Mutating an antibody Fv against a Paenibacillus YugN-like family protein

Target, the YugN-like family protein: MIINNTGLDGVQSELSHLDDSAEQLGFVRWQWEYYRATYDLKLEDRATNSEYFVRINTRAVEGKLENPHAVLAIEAVYIGKATFPHGMEYESPIPEPIMSIANQKLEQLKQLLA

Starting Fv, numbered sequentially along each chain: VH: QVQLVQSGAEVKKPGSSVKVSCKASGGTVLDYDISWVRQAPGQGLEWMGWIFGIIGKSNYAQKFQGRVIITADESSNTAYMELNSLKSEDTAVYYCAKLDEGYPYYSGEIHPLASNIWGQGTMVTVSS VL: DIVLTQTPLSLPVSLGDQASISCRSSQSSDDDNGASPLHWYLQKPGQSPKLLIYKVDERVSGVPDRFSGSGSGTDFTLKISRVEAEDLGVYFCSQRDRGDRLTFGAGTKLELK

Predicted starting complex, target first:
């Protein structure tokens, strides 16, 4: 599901600063060739033995990855439930404890990128 | 492994519309940039546009702007391409394709960026 | 928009010949704000196109080492050291721009003499 009102949509950052800020918060970057990247944060719900990912989708507005001075813009912030072996689904309800952690991490990321 | 399966061949009259479906399996269609590419008989490949389904963001080739609508639906795991105001020169095989391959890393697996997946193609014939 | 110019458009060969296909781009892939690295596709008769080489010179898994790609900037080449019957078909080069918009070359038909 889309996470609205994070204050992150449209935020621009140099790749190096975005990588450092996201890594501090536990996000891992995945690159889609030269113009698109996602930042994923894995969150575990041990009560249901389920995994969730907070995903931040970005696109290059200046330069190409992996130039550390390339400028990425955040396009969307969303959360989904992991499906094995390799997938995400976005219709399942997100447990309140998981959503609370996600919002906390996203607020911290907003502050680091400010 | 991701697979893309398209709807069957269609015969259309000039001025009508066609809507081709592209069902994903082995993955979630919303996670991909799904492109549509066509090929007229004996001709080269012509990119029409793509969609990033999670936010409904589309980008169309200028030639097709205003005539093409590309959508994606999570519940059916299917992308669609609708081409309006058909002309005889729109007779072609229409492909959906996942031309960039990137998956989030989880469970220790990495999906190669260079893997491409094409649908089988859908012949659309426009004739009077 | 990127324009890709392939030469030749038709390449008749005998089995065992060396083949060379050229692709020239209107935008340099060396520029940080230019085109993506070039990819090569093969389309066999009656089939969907398949990625053959990505990032100029990287063979997709299962592609024989008789295929090699080279080039930089605006000029790129695909070579086949010894053509086999399974190599016949139409070869397309491709690039993306910043909007993830694709361009294909017009194609080079590799066919028997």
């Amino acid at each position: 599901m889309i996470i609205n009102n994070t204050g992150l949509d449209g935020v621009q950052s140099e790749l190096s600063h975005l990588d450092d800020s996201a890594e501090q918060l536990g996000f891992v970057r995945w690159q889609w060739e030269y113009y698109r990247a996602t930042y994923d944060l894995k969150l575990e719900d041990r009560a249901t033995n389920s995994e969730y990912f907070v995903r931040i989708n970005t696109r290059a507005v200046e330069g190409k990855l992996e130039n550390p001075h390339a400028v990425l813009a955040i396009e969307a912030v969303y959360i989904g439930k992991a499906t094995f072996p390799h997938g995400m689904e976005y219709e399942s309800p997100i447990p309140e404890p998981i959503m609370s952690i996600a919002n906390q991490k996203l607020e911290q990321l907003k502050q680091l990128l400010a | 492994q991701v697979q893309l399966v398209q709807s069957g061949a269609e015969v259309k009259k000039p001025g009508s519309s066609v809507k081709v479906s592209c069902k994903a399996s082995g993955g979630t269609v919303l996670d991909y940039d799904i492109s549509w590419v066509r090929q007229a008989p004996g001709q080269g490949l012509e990119w029409m546009g793509w969609i990033f389904g999670i936010i409904g963001k589309s980008n169309y080739a200028q030639k097709f702007q205003g005539r093409v609508i590309i959508t994606a639906d999570e519940s059916s795991n299917t992308a669609y391409m609708e081409l309006n105001s058909l002309k005889s020169e729109d007779t072609a095989v229409y492909y959906c394709a996942k031309l960039d391959e990137g998956y989030p890393y989880y469970s220790g697996e990495i999906h190669p960026l260079a893997s491409n997946i094409w649908g089988q193609g859908t012949m659309v014939t426009v004739s009077s | 928009d990127i324009v890709l110019t392939q030469t030749p458009l038709s390449l008749p060969v005998s089995l065992g010949d060396q083949a060379s296909i050229s692709c020239r781009s209107s935008q340099s892939s060396d520029d940080d704000n230019g085109a993506s690295p070039l990819h090569w596709y093969l389309q066999k008769p009656g089939q969907s196109p398949k990625l053959l080489i990505y990032k100029v010179d990287e063979r997709v898994s299962g592609v024989p080492d008789r295929f090699s790609g080279s080039g930089s900037g605006t000029d790129f080449t695909l070579k086949i050291s010894r053509v086999e019957a399974e190599d016949l078909g139409v070869y397309f080069c491709s690039q993306r721009d910043r909007g993830d918009r694709l361009t294909f070359g017009a194609g080079t038909k590799l066919e028997l003499k």

All structures and binding effects here are inferred by computation, not observed in experiments.

1. Q: VH P104 in CDR-H3 grazes target W30, while VH H111 has no steady contact. What comes of P to Y at position 104 with H to K at position 111? A: The variant is predicted to bind more tightly and becomes the baseline. Y104 packs against target Q31, though K111 makes no steady contact. VH Y103 gains packing and a backbone hydrogen bond with target W32, and VH Y105 meets target V28. Removing proline may let the loop lie along this strand.

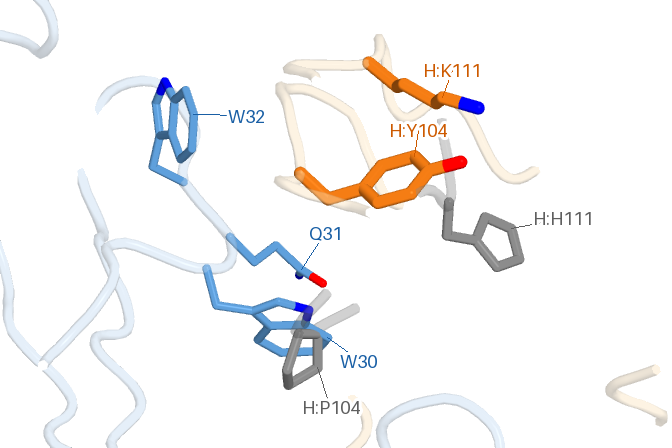
VH P to Y at position 104 and H to K at position 111 near target W30, Q31 and W32, with the old binder overlaid on the new pose (old side chains gray, new orange, target blue). The close-ups each come from a single predicted structure, whose polar contacts are dashed; a bond that most other predictions lack is treated as absent in the text.

2. Q: VH D31 hydrogen-bonds to target M88 and Y90, and VL S36 and K55 rest against target Y34. What about VH D to S at position 31, with VL S to R at position 36 and K to R at position 55? A: A much weaker binder is expected. Both arginines keep target contacts, but S31 only brushes M88 and Y90, perhaps loosening CDR-H1.

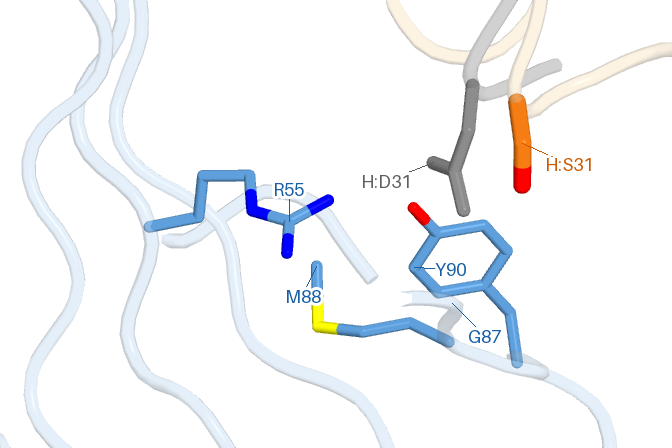
VH D to S at position 31, with target R55, M88 and Y90.

3. Q: VH D33 and VL D100 form salt bridges with target R36 and R59, respectively, and VH Y103 holds target W32. How do VH D to G at position 33, VH Y to R at position 103 and VL D to N at position 100 fare? A: Binding is far less likely, by the model, which finds no reliable pose. Removing two acids and an aromatic ring together may cost too many anchors.

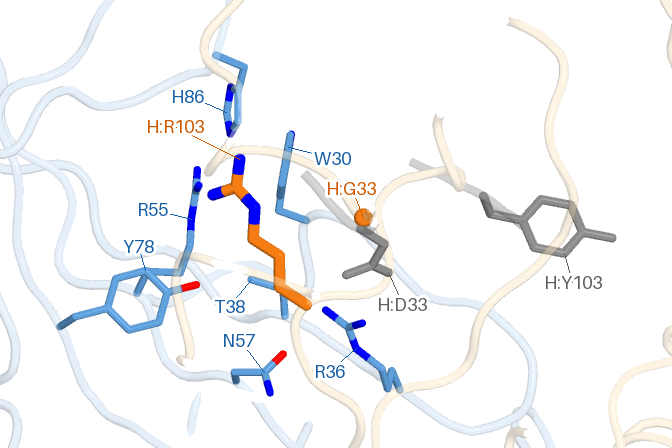
VH Y to R at position 103 and D to G at position 33, overlaid on the earlier pose near target W30, R36 and N57.

4. Q: VH D31 bonds to target M88 and Y90, and VL D100 pairs with target R59. What follows VH D to I at position 31 and VL D to E at position 100? A: They are predicted to diminish binding sharply. E100 keeps the salt bridge, while I31 packs against target Y78 without aspartate's hydrogen bonds, a plausible source of the loss.

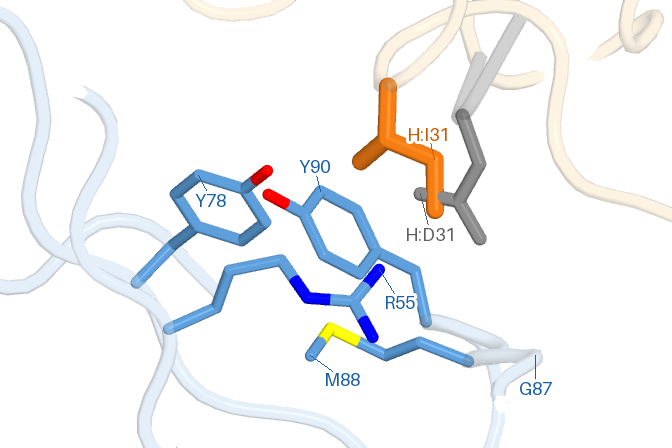
VH D to I at position 31, with target Y78, M88 and Y90.

5. Q: VH T28 and D31 both engage target M88 and Y90, and VH K57 pairs with target E75. What about T to Y at position 28, D to W at position 31 and K to E at position 57? A: The variant is predicted to bind far more weakly. Both rings reach Y90, and W31 hydrogen-bonds to it, but the bonds to M88 disappear. E57 also faces E75, probably turning attraction into repulsion.

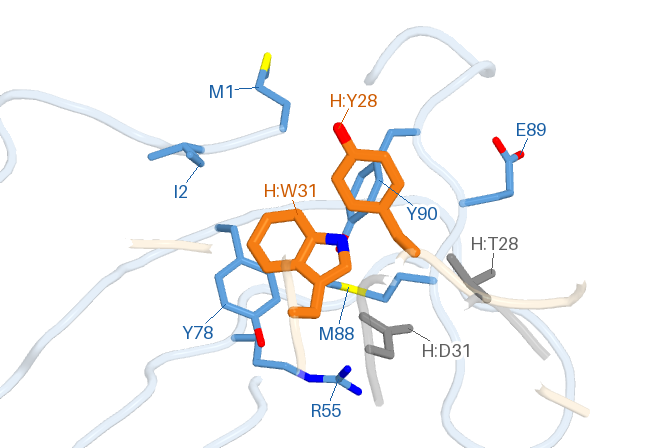
VH D to W at position 31 and T to Y at position 28, with target Y78, M88 and Y90.

6. Q: VH E109 and VL L38 lack steady contacts, and VL D97 skims target Y35. What happens with VH E to K at position 109, VL L to F at position 38 and VL D to L at position 97? A: This is expected to be a stronger binder, and all three mutations enter the baseline. K109 makes no steady contact, and F38 and L97 only graze target Y34 and Y35. The effect may be indirect: VH F52 now packs against target Y78, and VH I55 against target E75.

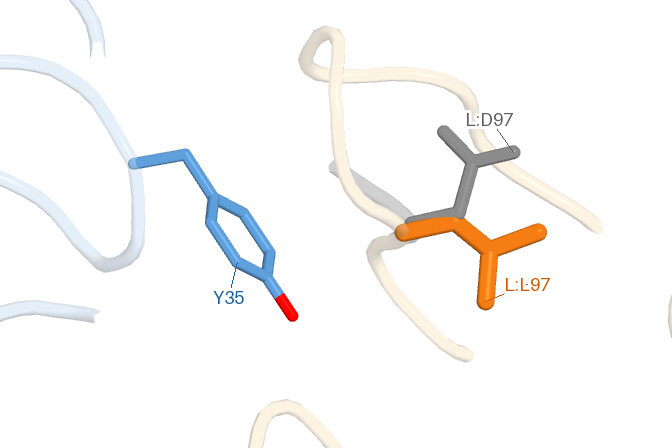
VL D to L at position 97, beside target Y35.

7. Q: VH G108 has no steady partner, VH L113 lies against target Q31, and VL N33 brushes target N67. What about VH G to S at position 108, VH L to S at position 113 and VL N to D at position 33? A: Predicted binding is about the same, and the baseline stays. S113 lets go of Q31 while VL D33 packs against N67, suggesting that these positions tolerate change.

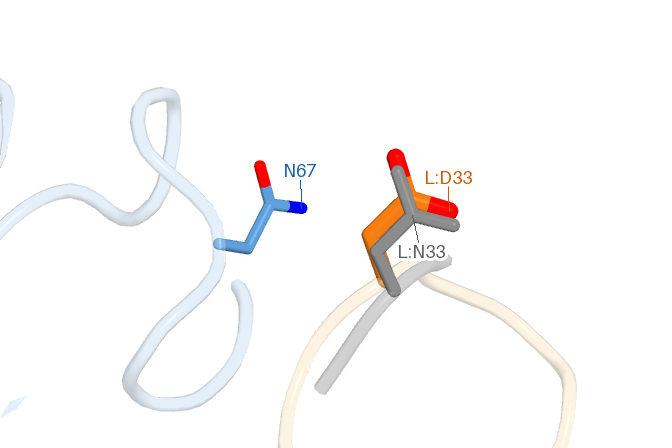
VL N to D at position 33, beside target N67.

8. Q: In CDR-H3, VH L99 grazes target E33 and VH D100 sits near its like charge. What follows L to F at position 99 and D to P at position 100, plus VL N to D at position 33, beside target N67? A: The variant is less likely to bind, by the model. VL D33 bonds to the backbone of target E66, but F99 has no steady contact and P100 only skims E33. Two VL contacts with target Y34 vanish, possibly because the loops shift.

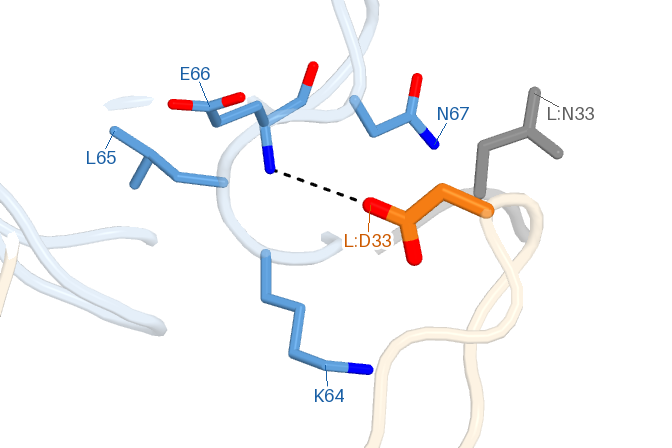
VL N to D at position 33, with target K64, E66 and N67.

9. Q: What if VH D to P at position 100 and VL N to D at position 33 come instead with VL G to N at position 99, a site without steady contacts? A: Weaker binding is predicted. VL D33 forms a salt bridge with target K64, but P100 and N99 have no steady partners. Proline, shared with variant 8, may constrain CDR-H3 enough to outweigh any relief from charge repulsion.

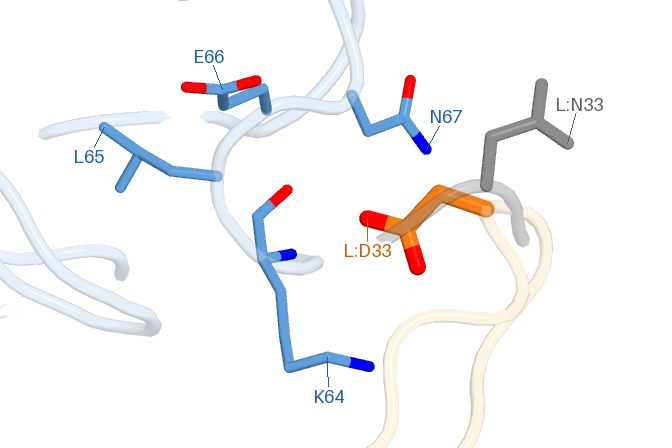
VL N to D at position 33, near target K64 and N67.

10. Q: VH G102 skims target W32 and E33, VH Y103 holds W32, and VL S36 grazes target Y34. How do VH G to D at position 102, VH Y to V at position 103 and VL S to K at position 36 fare? A: They are predicted to diminish binding greatly. K36 gains a backbone bond to Y34, and V103 still touches W32, but the backbone bonds from VH 103 and 105 to target W32 and W30 are gone. CDR-H3 seems to lose its pairing with the strand.

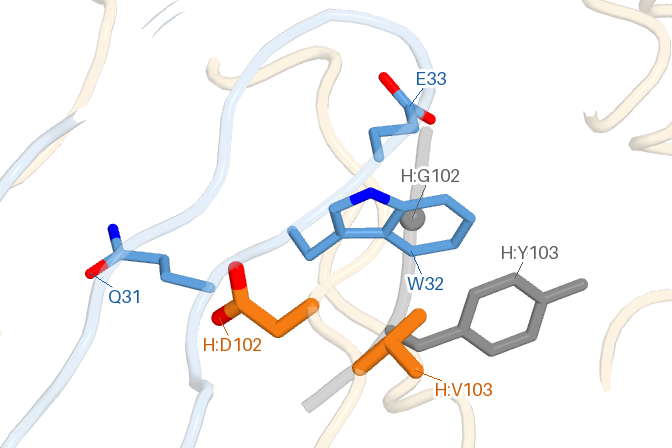
VH Y to V at position 103 and G to D at position 102, with target Q31, W32 and E33.

11. Q: VH T28 engages target M88 and Y90, VH L113 meets target Q31, and VL N33 brushes target N67. What about VH T to N at position 28, VH L to F at position 113 and VL N to D at position 33? A: A far weaker binder is expected. F113 keeps Q31 and VL D33 meets target K64, but N28 makes only glancing contact. Losing threonine's hydrogen bond and packing may matter, although VL also loses bonds to target Y34 and K64.

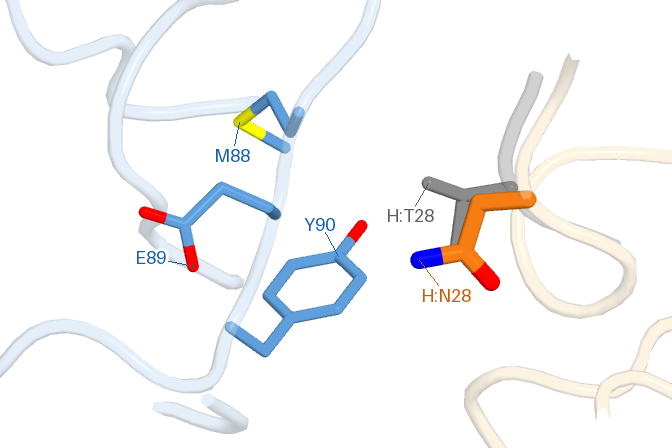
VH T to N at position 28, with target M88, E89 and Y90.

12. Q: VH G102 skims target W32, VH Y106 rests on target H86, and VL D100 pairs with target R59. What comes of VH G to H at position 102, VH Y to R at position 106 and VL D to V at position 100? A: The model makes binding much less likely and yields no dependable pose. Valine cannot form the salt bridge, and the loop may need glycine's flexibility, but neither cause is isolated.

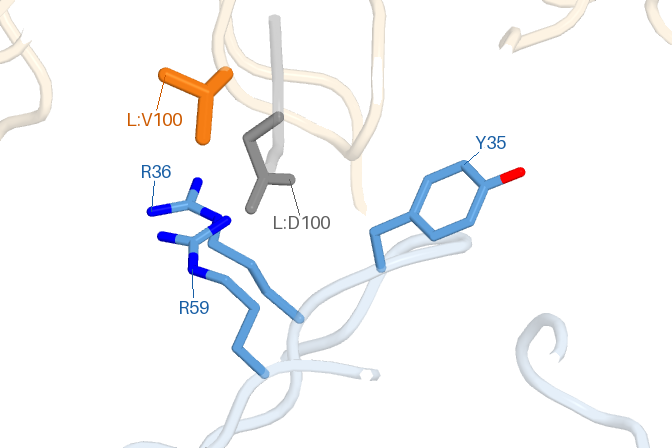
VL D to V at position 100, with target Y35, R36 and R59.

13. Q: VH D33 pairs with target R59, VH S58 has no steady contact, and VL N33 brushes target N67. What about VH D to F at position 33, VH S to T at position 58 and VL N to D at position 33? A: The trio is predicted to boost binding and joins the baseline. T58 and VL D33 have no steady contacts, while F33 packs against target R36, as does VL D100. Two salt bridges to R59 go, so an aromatic face against arginine may more than compensate.

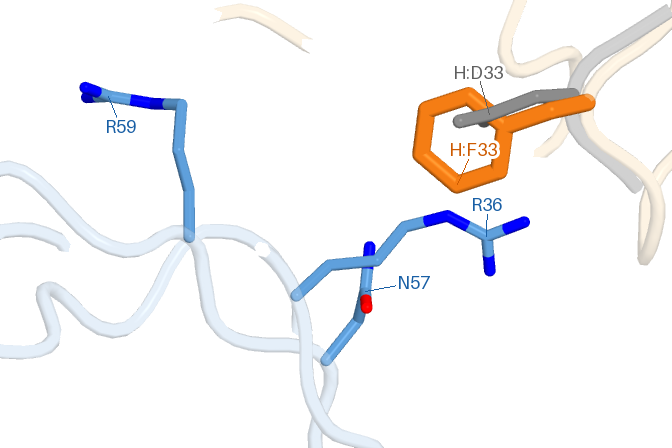
VH D to F at position 33, with target R36, N57 and R59.

14. Q: VH K57 pairs with target E75, VH L99 grazes target E33 and R36, and VH Y103 holds target W32. What follows K to S at position 57, L to V at position 99 and Y to N at position 103? A: Far weaker binding is predicted, with no trustworthy pose. Giving up both the salt bridge and the aromatic packing is a plausible cause.

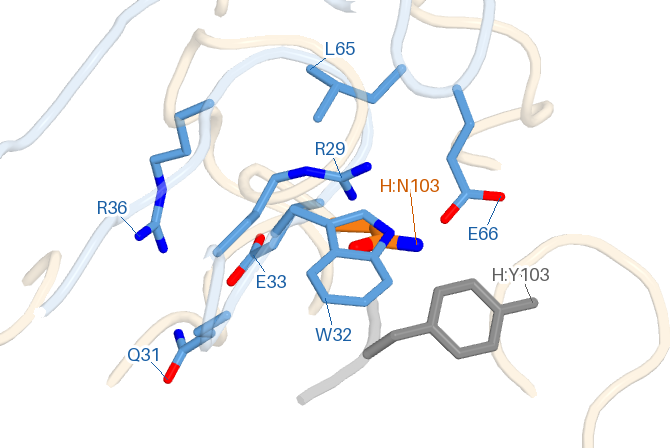
VH Y to N at position 103, overlaid on the earlier pose near target Q31, W32 and E33.

15. Q: VH I55 and K57 engage target E75, while VL R98 lies against target Y35 and E62 and bonds to the backbone of target A60 and G63. How do VH I to M at position 55, VH K to Y at position 57 and VL R to Q at position 98 fare? A: The variant is far less likely to bind, by the model, and no pose is convincing. It removes two positive charges beside target glutamates, which may explain the loss.

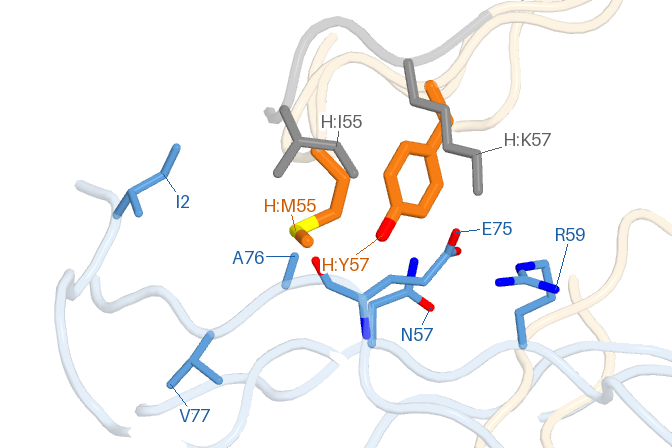
VH I to M at position 55 and K to Y at position 57, overlaid on the earlier pose near target R59, E75 and A76.

The best design is variant 13, which also carries the mutations of variants 1 and 6. It is confidently posed and expected to be a much stronger binder than the start.

Final Fv: VH: QVQLVQSGAEVKKPGSSVKVSCKASGGTVLDYFISWVRQAPGQGLEWMGWIFGIIGKTNYAQKFQGRVIITADESSNTAYMELNSLKSEDTAVYYCAKLDEGYYYYSGKIKPLASNIWGQGTMVTVSS VL: DIVLTQTPLSLPVSLGDQASISCRSSQSSDDDDGASPFHWYLQKPGQSPKLLIYKVDERVSGVPDRFSGSGSGTDFTLKISRVEAEDLGVYFCSQRLRGDRLTFGAGTKLELK

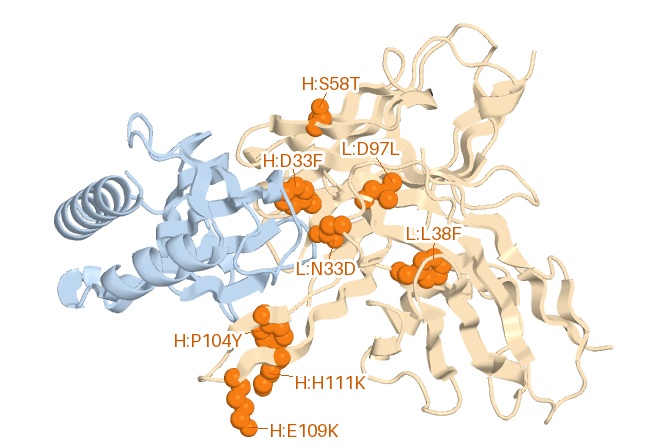
The final complex, with the target pale blue, the binder pale orange and mutated side chains as orange spheres.

The predictions favor tyrosines at VH 103 to 105, lying along target V28 to W32 with backbone hydrogen bonds. Target M88 and Y90 suit the small polar VH T28 and D31, while target Y78 suits the hydrophobic VH F52 and I54. Target R36 takes an aromatic ring at VH 33 and acids at position 100 of both chains. Positive side chains are favored at VH 57, opposite target E75, and at VL 98, beside target Y35 and E62. VL P37, H39, K55 and R96 cover target Y34.

The predictions disfavor replacing VH T28, D31, K57, G102 or Y103, or placing proline at VH 100. Every variant combines mutations, so these single-position preferences remain inferences.